Student: How does a binder grip a surface of exposed nonpolar side chains, glycines and bare backbone, with charges at its edges? That is the problem this site on the bacterial sensory rhodopsin transducer poses.
The target is: MAGKKNWYFADGYLPEKVDNGLMEAHEALMFFNPSGLAVQVELSVFFSDRAPFKGIIIDVPAERVISIRLDNPADLGGALIPPLTQYALQVSASAPIVCQFGRVDTTQQALAYYVGVGYCED
The starting design, a 78-residue helical minibinder, is: QSEAEYILDVSKEFARNLLSGNPSIAKLKRDYRNQVNFLRQQIEEIGDSDLELKQEYLDFIEEFRAGAKRALERLKAQ

The predicted pose of the binder on its target:
């Protein structure tokens, strides 16, 4: 059985919007569903200085990978994570999936890419 | 512009795009519910600290509800 039902990513911090011509700086959460059944994910966002936003529903089709941008409200069902704000993510899935967090930092001349495996459990 | 004012501006843009687009009925209902839930959580965060802005949020939620109802009927007629 591939994946876990619950995932946690503690190190969210959106950069300012910067576009160096090739790639906009952003953070993303990837969901990989290797199973033959669709999986529904409930995503919750926690902050250091305000109440969490809970209950974002995202559907992950069978045998697919999707990527959501944490700086794009359209990917978060209209929720907004402000830039330069510390946040953490909690994922609760209806069945096991694989999750990964990524940060692309193009605020410097050299592009930096960070991948967070996160913590997971059933 | 305060963070709460910025959030409302972004929320209005999200709603405009959702309601003028051509999503599936399931997507419209899901995105509408997620967005209203988000806006209500922001209203709780504002509390009594800015009553005028709180009212702007409430007015927008009502406008969004009316718009979502019209969008739903339009999509059903297709």
């Amino acid at each position: 059985m591939a994946g876990k039902k619950n995932w946690y990513f503690a190190d969210g911090y959106l950069p300012e919007k910067v576009d160096n011509g090739l790639m906009e700086a952003h953070e993303a959460l990837m969901f990989f569903n290797p199973s033959g059944l669709a999986v529904q994910v409930e995503l919750s966002v926690f902050f250091s200085d305000r109440a969490p936003f809970k209950g974002i529903i995202i559907d992950v089709p069978a045998e697919r990978v999707i990527s959501i941008r944490l700086d794009n409200p359209a990917d978060l069902g209209g929720a907004l994570i402000p830039p330069l704000t510390q946040y953490a993510l909690q994922v609760s899935a209806s069945a096991p999936i694989v999750c990964q967090f990524g940060r692309v930092d193009t605020t410097q001349q050299a592009l930096a890419y960070y991948v967070g495996v996160g913590y997971c459990e059933d | 512009q305060s963070e709460a004012e910025y959030i409302l501006d972004v929320s209005k843009e999200f709603a405009r795009n959702l309601l003028s687009g051509n999503p599936s009925i399931a997507k419209l209902k899901r995105d509408y519910r997620n967005q209203v839930n988000f806006l209500r959580q922001q209203i709780e965060e504002i509390g009594d600290s800015d009553l005028e802005l709180k009212q702007e949020y409430l007015d927008f939620i009502e406008e969004f509800r009316a718009g979502a109802k019209r969008a739903l009927e339009r999509l059903k007629a297709q």

Tutor: Nonpolar patches generally call for close packing, and backbone for hydrogen bonds. All structures and outcomes here are computed, not measured by experiment. Each step makes substitutions in the binder and is compared with the reference, the best design so far.

Student: The binder's E3 forms a salt bridge with the target's R50, and its D31 grazes the target's G77. Is E3->Q + D31->P likely to make it stickier?

Tutor: No, likely less sticky, with no reliable bound arrangement. Glutamine removes the charge and proline may disturb helix 2, so either could be responsible.

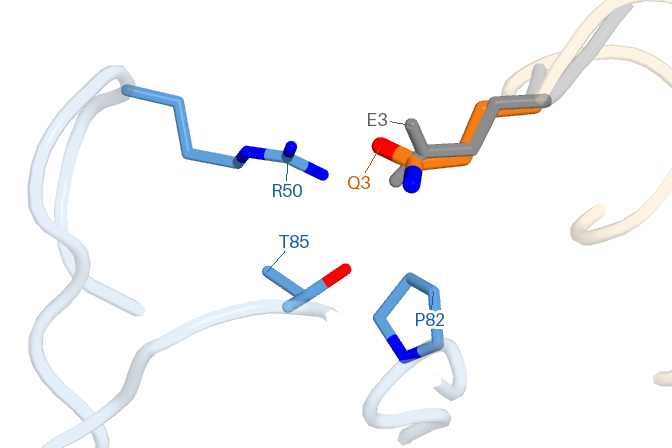
E3->Q overlaid on the reference pose near target R50, P82 and T85, with the old side chain gray, the new orange and the target blue. These views use one predicted model apiece and draw its polar contacts as dashes; the text follows the consensus of the predictions, so the two can differ.

Student: F38, on helix 2, rests against the target's F53, A79 and L80. Is E3->L + F38->S predicted to bind less well than the reference?

Tutor: Yes, less well, and its placement is uncertain. It gives up both a charge pair and a large nonpolar ring, and their effects cannot be separated.

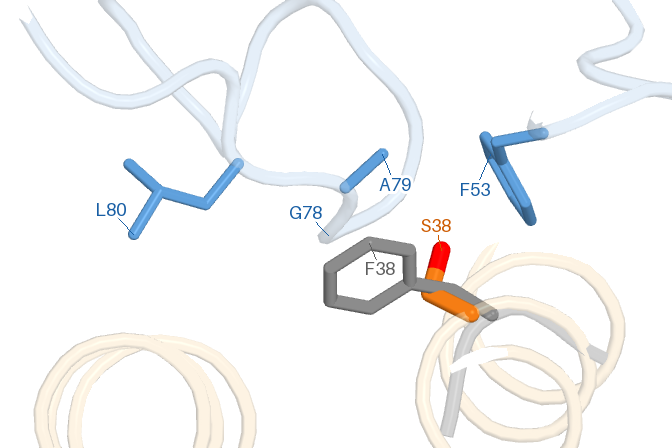
F38->S overlaid on the reference pose, beside target F53, A79 and L80.

Student: I7, on helix 1, also touches target L80. Is I7->F + F38->P a predicted improvement?

Tutor: No, a step backward, without a dependable pose. Proline removes the ring and may kink the helix, while phenylalanine could crowd position 7.

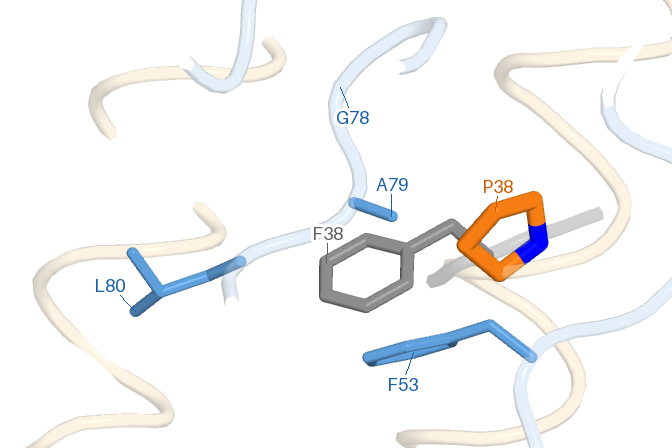
F38->P beside target F53, A79 and L80.

Student: V10 lies against target P73 and L80, while D31 only skims G77. How does V10->A + D31->R change predicted affinity?

Tutor: It probably lowers it, and the binder finds no clear position. Alanine may leave a gap, or the charge reversal may be unwelcome.

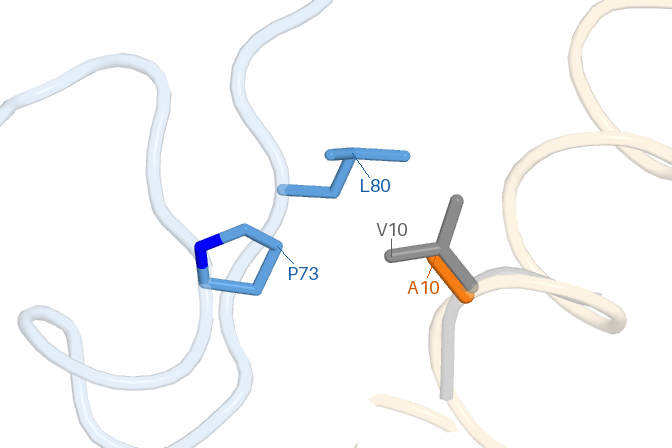
V10->A near target P73 and L80.

Student: Is F38->V alone, against target F53, A79 and L80, likely to make the binder stickier?

Tutor: No, likely less sticky, with no trustworthy pose. This isolates position 38: valine is nonpolar, but presumably too short to span that patch.

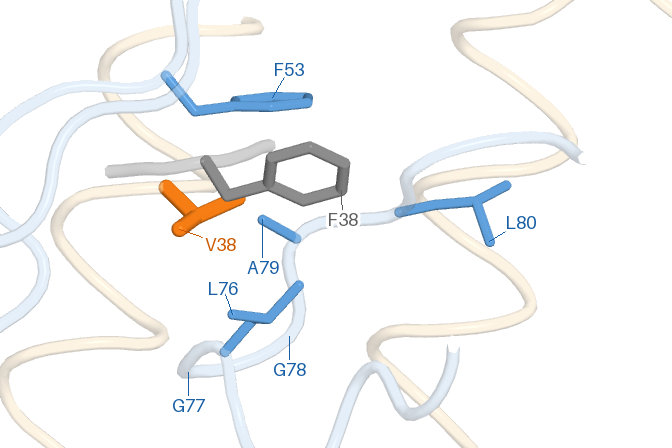
F38->V facing target F53, A79 and L80.

Student: R70, on helix 3, has no lasting target contact. Is R70->K expected to bind less well?

Tutor: No, about as well. Lysine also stays clear of the target and keeps the charge, which probably explains the indifference.

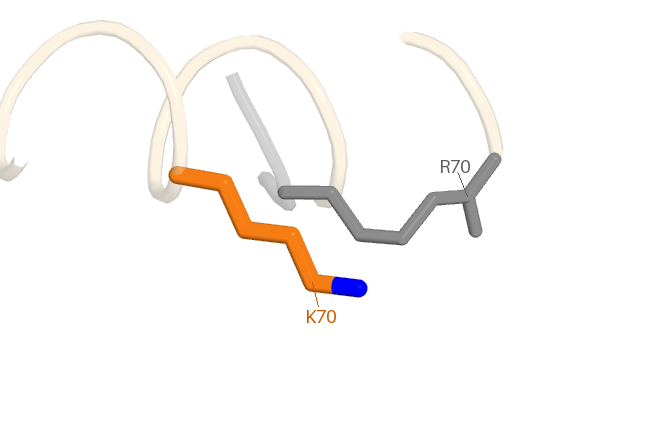
R70->K, with no target residue close enough to draw.

Student: Neither N17 nor Q42 steadily touches the target. Does N17->E + Q42->M improve on the reference in the predictions?

Tutor: No, they are roughly equal, so neither substitution is kept. Both positions remain out of contact. The binder's Q35 gains a hydrogen bond to the target's G78 backbone while F38 loses L80, shifts that may offset each other.

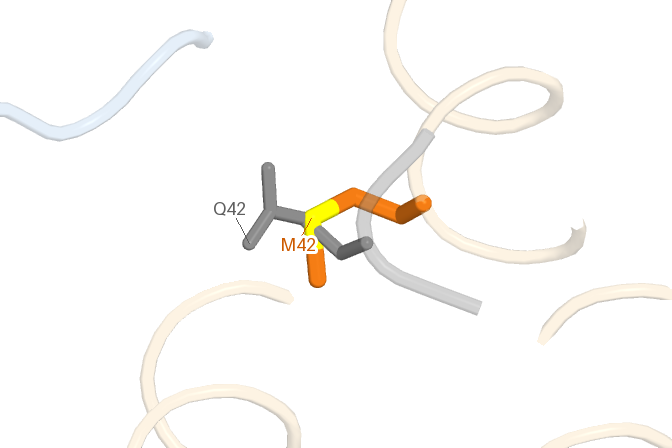
Q42->M, with no target residue within drawing range.

Student: E3 pairs with target R50, and E45 hydrogen-bonds to the target's A51 backbone. What does E3->R + E45->D do to predicted affinity?

Tutor: It probably lowers it, and no convincing complex emerges. Arginine could repel R50, and the shorter aspartate may not reach A51.

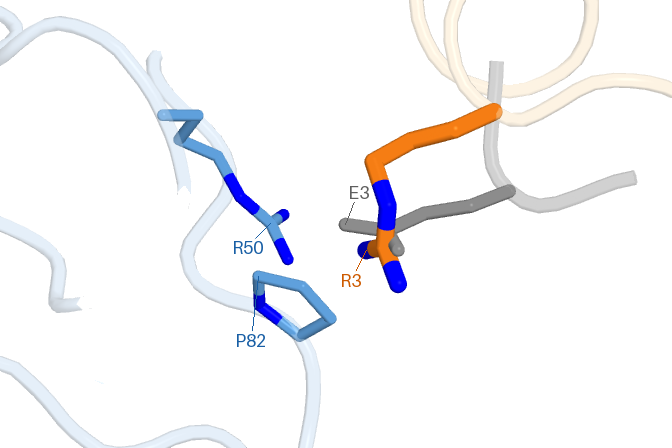
E3->R near target R50 and P82.

Student: Q35 sits on target G78, with a backbone-to-backbone hydrogen bond to G77. Q41 touches target F53 and bonds to the K54 backbone. Is Q35->F + Q41->N likely to be stickier?

Tutor: Yes, likely far stickier, and it becomes the reference. F35 keeps the same contacts, N41 keeps F53 but loses K54, and V10 leaves target P73. The contacts alone do not explain the gain. A flat ring may cover glycine better, but neither substitution is isolated.

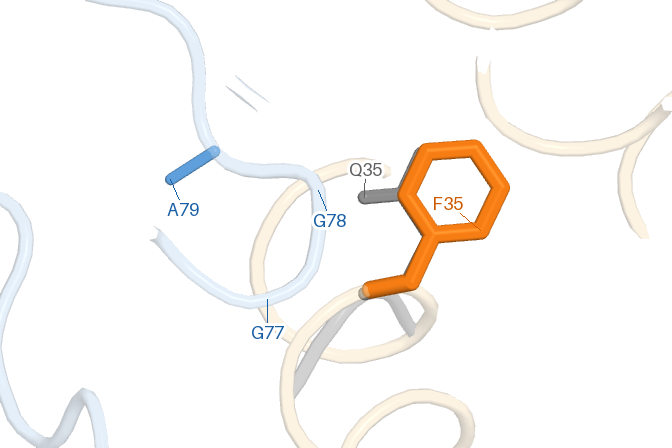
Q35->F beside target G77, G78 and A79.

Student: I7 leans on target L80. Is I7->M predicted to bind less well than this new reference?

Tutor: Yes, far less well. Methionine still touches L80, so no lost contact accounts for it. Perhaps isoleucine's compact, branched shape fits more snugly.

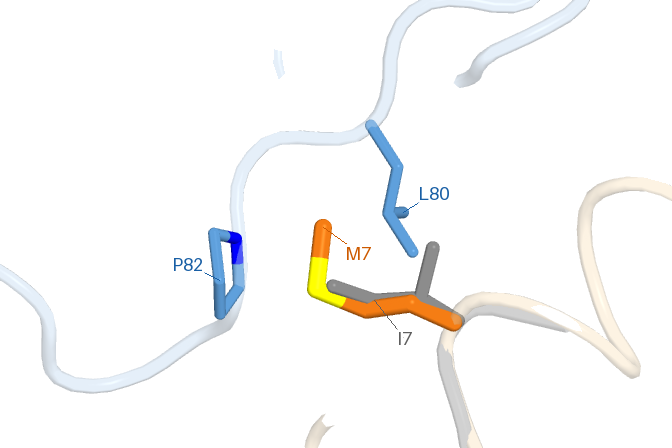
I7->M near target L80 and P82.

Student: Is F38->I, at the patch of target F53, A79 and L80, a predicted improvement?

Tutor: No, a large step backward, with no reliable placement. As with valine, a branched aliphatic side chain apparently cannot replace the broad ring.

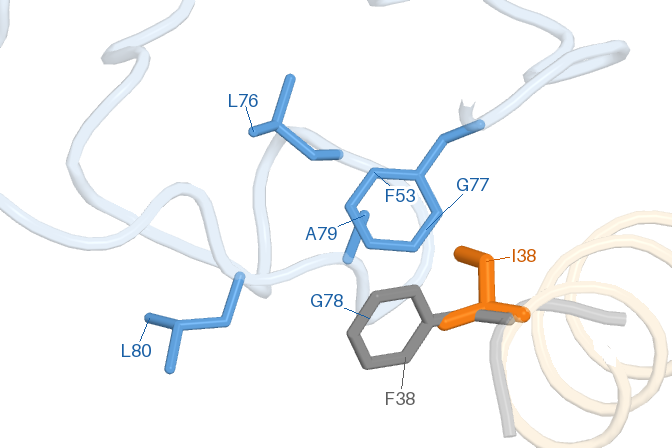
F38->I facing target F53, A79 and L80.

Student: E3 now touches target P82 as well as R50, and F38 covers its usual patch. How does E3->D + F38->H change predicted affinity?

Tutor: It probably lowers it sharply, leaving the pose unresolved. A charge and a ring survive, but aspartate may be too short, or histidine too small and polar.

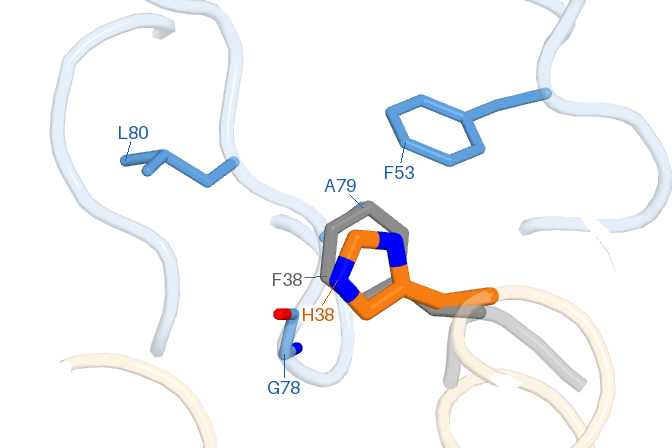
F38->H beside target F53, A79 and L80.

Student: F14, on helix 1, covers target P73, A74, G77 and G78, while E45 now just brushes R50 and A51. Is F14->Q + E45->K likely to be stickier?

Tutor: No, likely much less sticky, with no settled pose. Losing the ring may uncover that shallow surface, and lysine may repel R50.

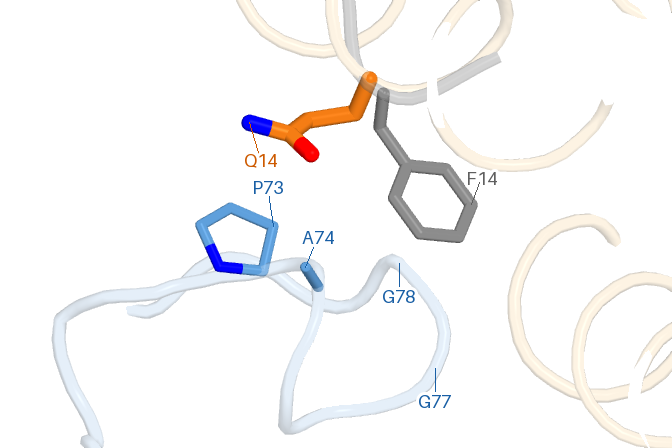
F14->Q overlaid on the reference pose, by target P73, A74, G77 and G78.

Student: Those two phenylalanines cover neighboring target patches. Is F14->S + F38->M expected to bind less well?

Tutor: Yes, far less well, and the binder cannot be placed with confidence. Serine is tiny and methionine lacks a flat face, so either may spoil the packing.

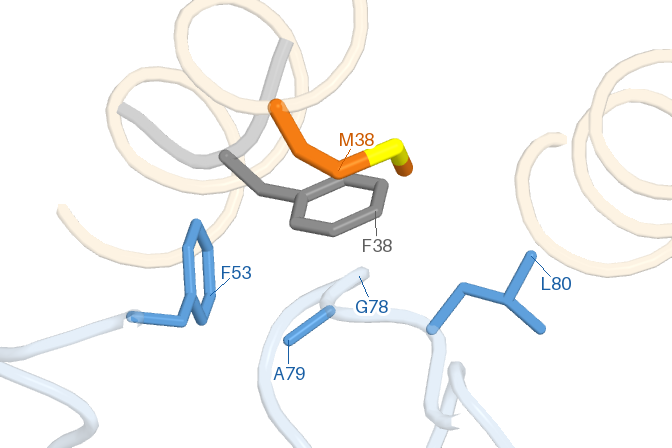
F38->M beside target F53, A79 and L80.

Student: L58, on helix 3, makes no steady target contact. Is L58->K a predicted improvement?

Tutor: No, roughly equal, and the reference stands. Lysine makes no contact either, so this position seems to matter little to the interface.

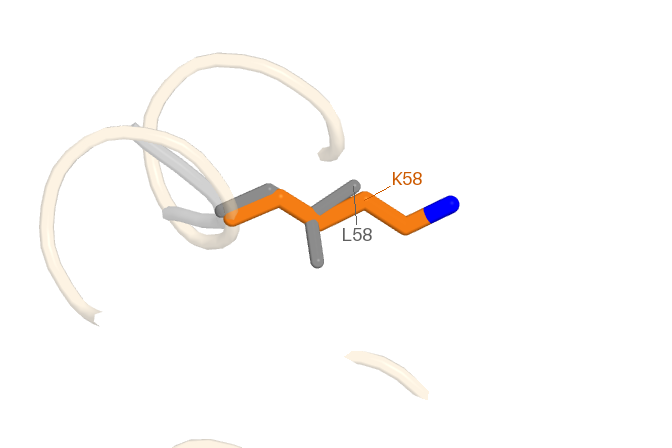
L58->K, with no target residue near enough to show.

Student: Y6 touches target L80, while R30 lies along target I57 and forms a salt bridge with D59. How does Y6->S + R30->A change predicted affinity?

Tutor: It probably lowers it greatly. Neither small replacement holds a contact. The binder's N34 also loses a hydrogen bond to the I57 backbone and N41 leaves F53, although E45 settles against R50. Trimming both long side chains plausibly loosens the whole interface.

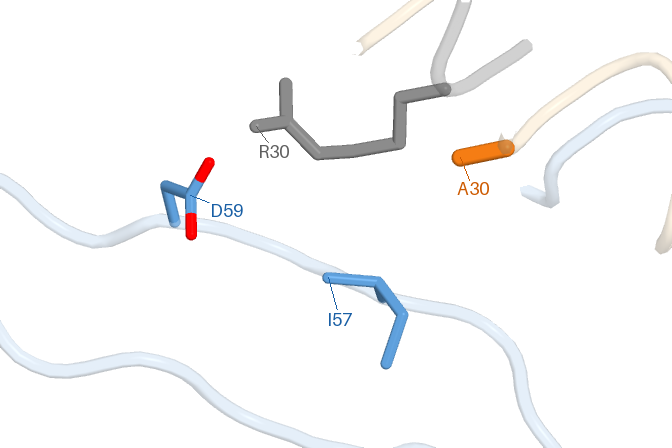
R30->A near target I57 and D59.

Student: Y32 has no steady target contact, and N41 touches target F53. Is Y32->E + N41->Q likely to be stickier?

Tutor: Yes, likely stickier, and this becomes the reference. E32 makes no contact, while the restored Q41 hydrogen-bonds to the target's A51 and P52 backbone. N34 trades its I57 bond and G77 packing for F53 packing and bonds to the L76 and G77 backbone. F35 loses its backbone bond to G77. Glutamine's reach may help, though E32 could contribute indirectly.

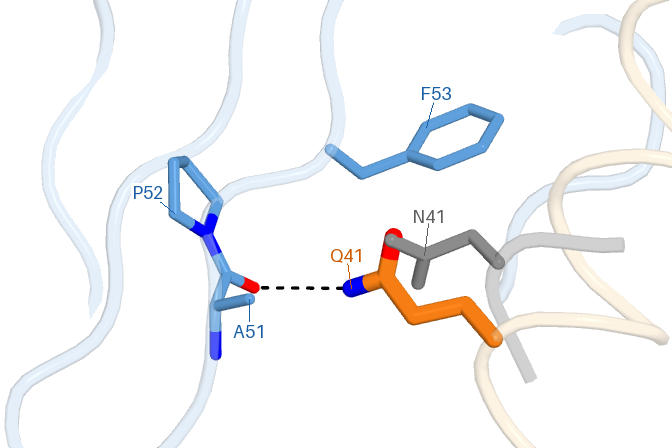
N41->Q beside target A51, P52 and F53.

Student: R33 makes no steady contact, and N34 now meets target F53, L76 and G77. Is R33->T + N34->D predicted to bind less well?

Tutor: Yes, far less well, with no credible pose. Aspartate cannot donate hydrogen bonds as asparagine does, and its charge may suit this spot poorly. Threonine could also weaken the helix.

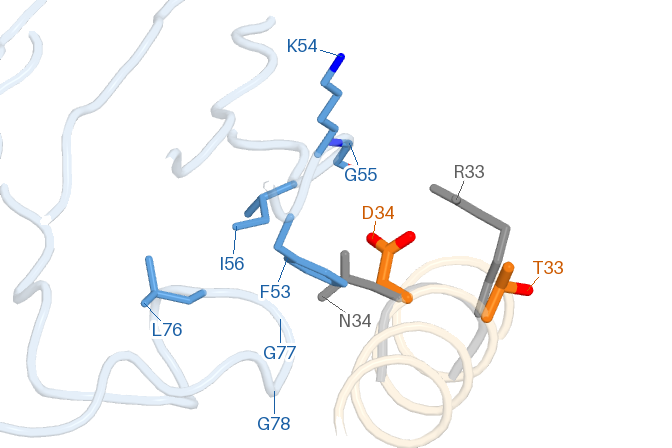
R33->T + N34->D overlaid on the reference pose, near target F53, L76 and G77.

Student: S20, on helix 1, has no lasting target contact. Is S20->T a predicted improvement?

Tutor: Yes, an improvement, and it is kept. T20 stays out of contact, but N34 regains packing on target G77 and E45 bonds to the A51 backbone. Any effect is presumably indirect, and its cause is unclear.

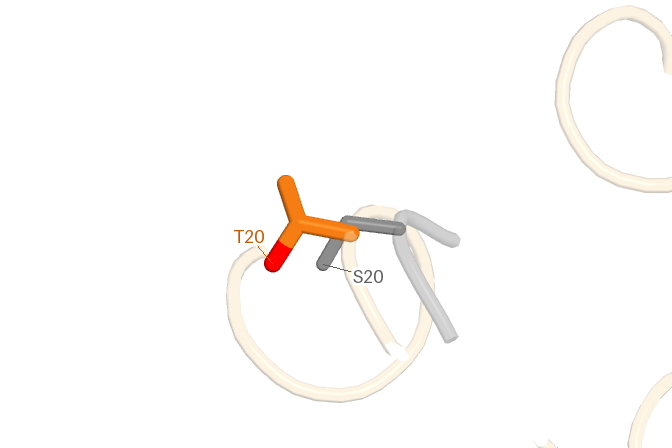
S20->T, with no target residue close enough to appear.

Student: Which design comes out best overall?

Tutor: That last one, which differs from the start by S20->T + Y32->E + Q35->F. It is predicted to bind far better, with a confidently modelled interface.
Its sequence is: QSEAEYILDVSKEFARNLLTGNPSIAKLKRDERNFVNFLRQQIEEIGDSDLELKQEYLDFIEEFRAGAKRALERLKAQ

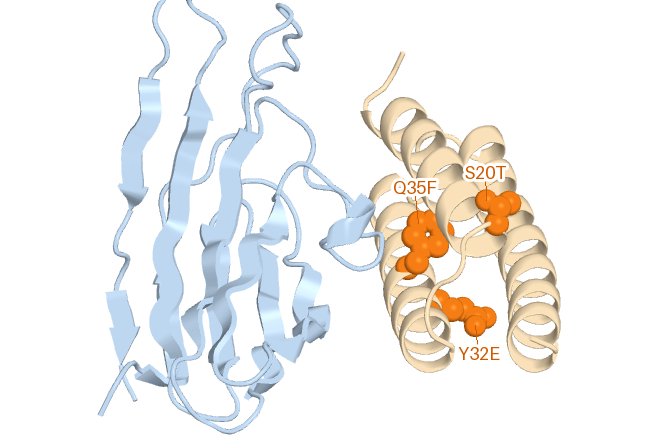
The final complex, with the target pale blue, the binder pale orange and side chains that differ from the start as orange spheres.

Student: What does this target want from a binder?

Tutor: The predictions favor broad nonpolar rings over its shallow patches: binder F38 on target F53, A79 and L80, F14 across P73, A74, G77 and G78, and probably F35 on G78. Binder Y6, I7 and V10 gather around target L80, with isoleucine preferred to methionine at 7.

Around that core, they favor neutral amides at binder positions 34 and 41 to meet the target's backbone, E45 near A51, and complementary charges, with E3 facing R50 and R30 facing D59. Single substitutions establish the preferences at 7 and 38, whereas the rest of this interface is inferred from paired changes and contacts. The predictions argue against shrinking the rings, putting proline in helix 2, or removing or reversing the edge charges.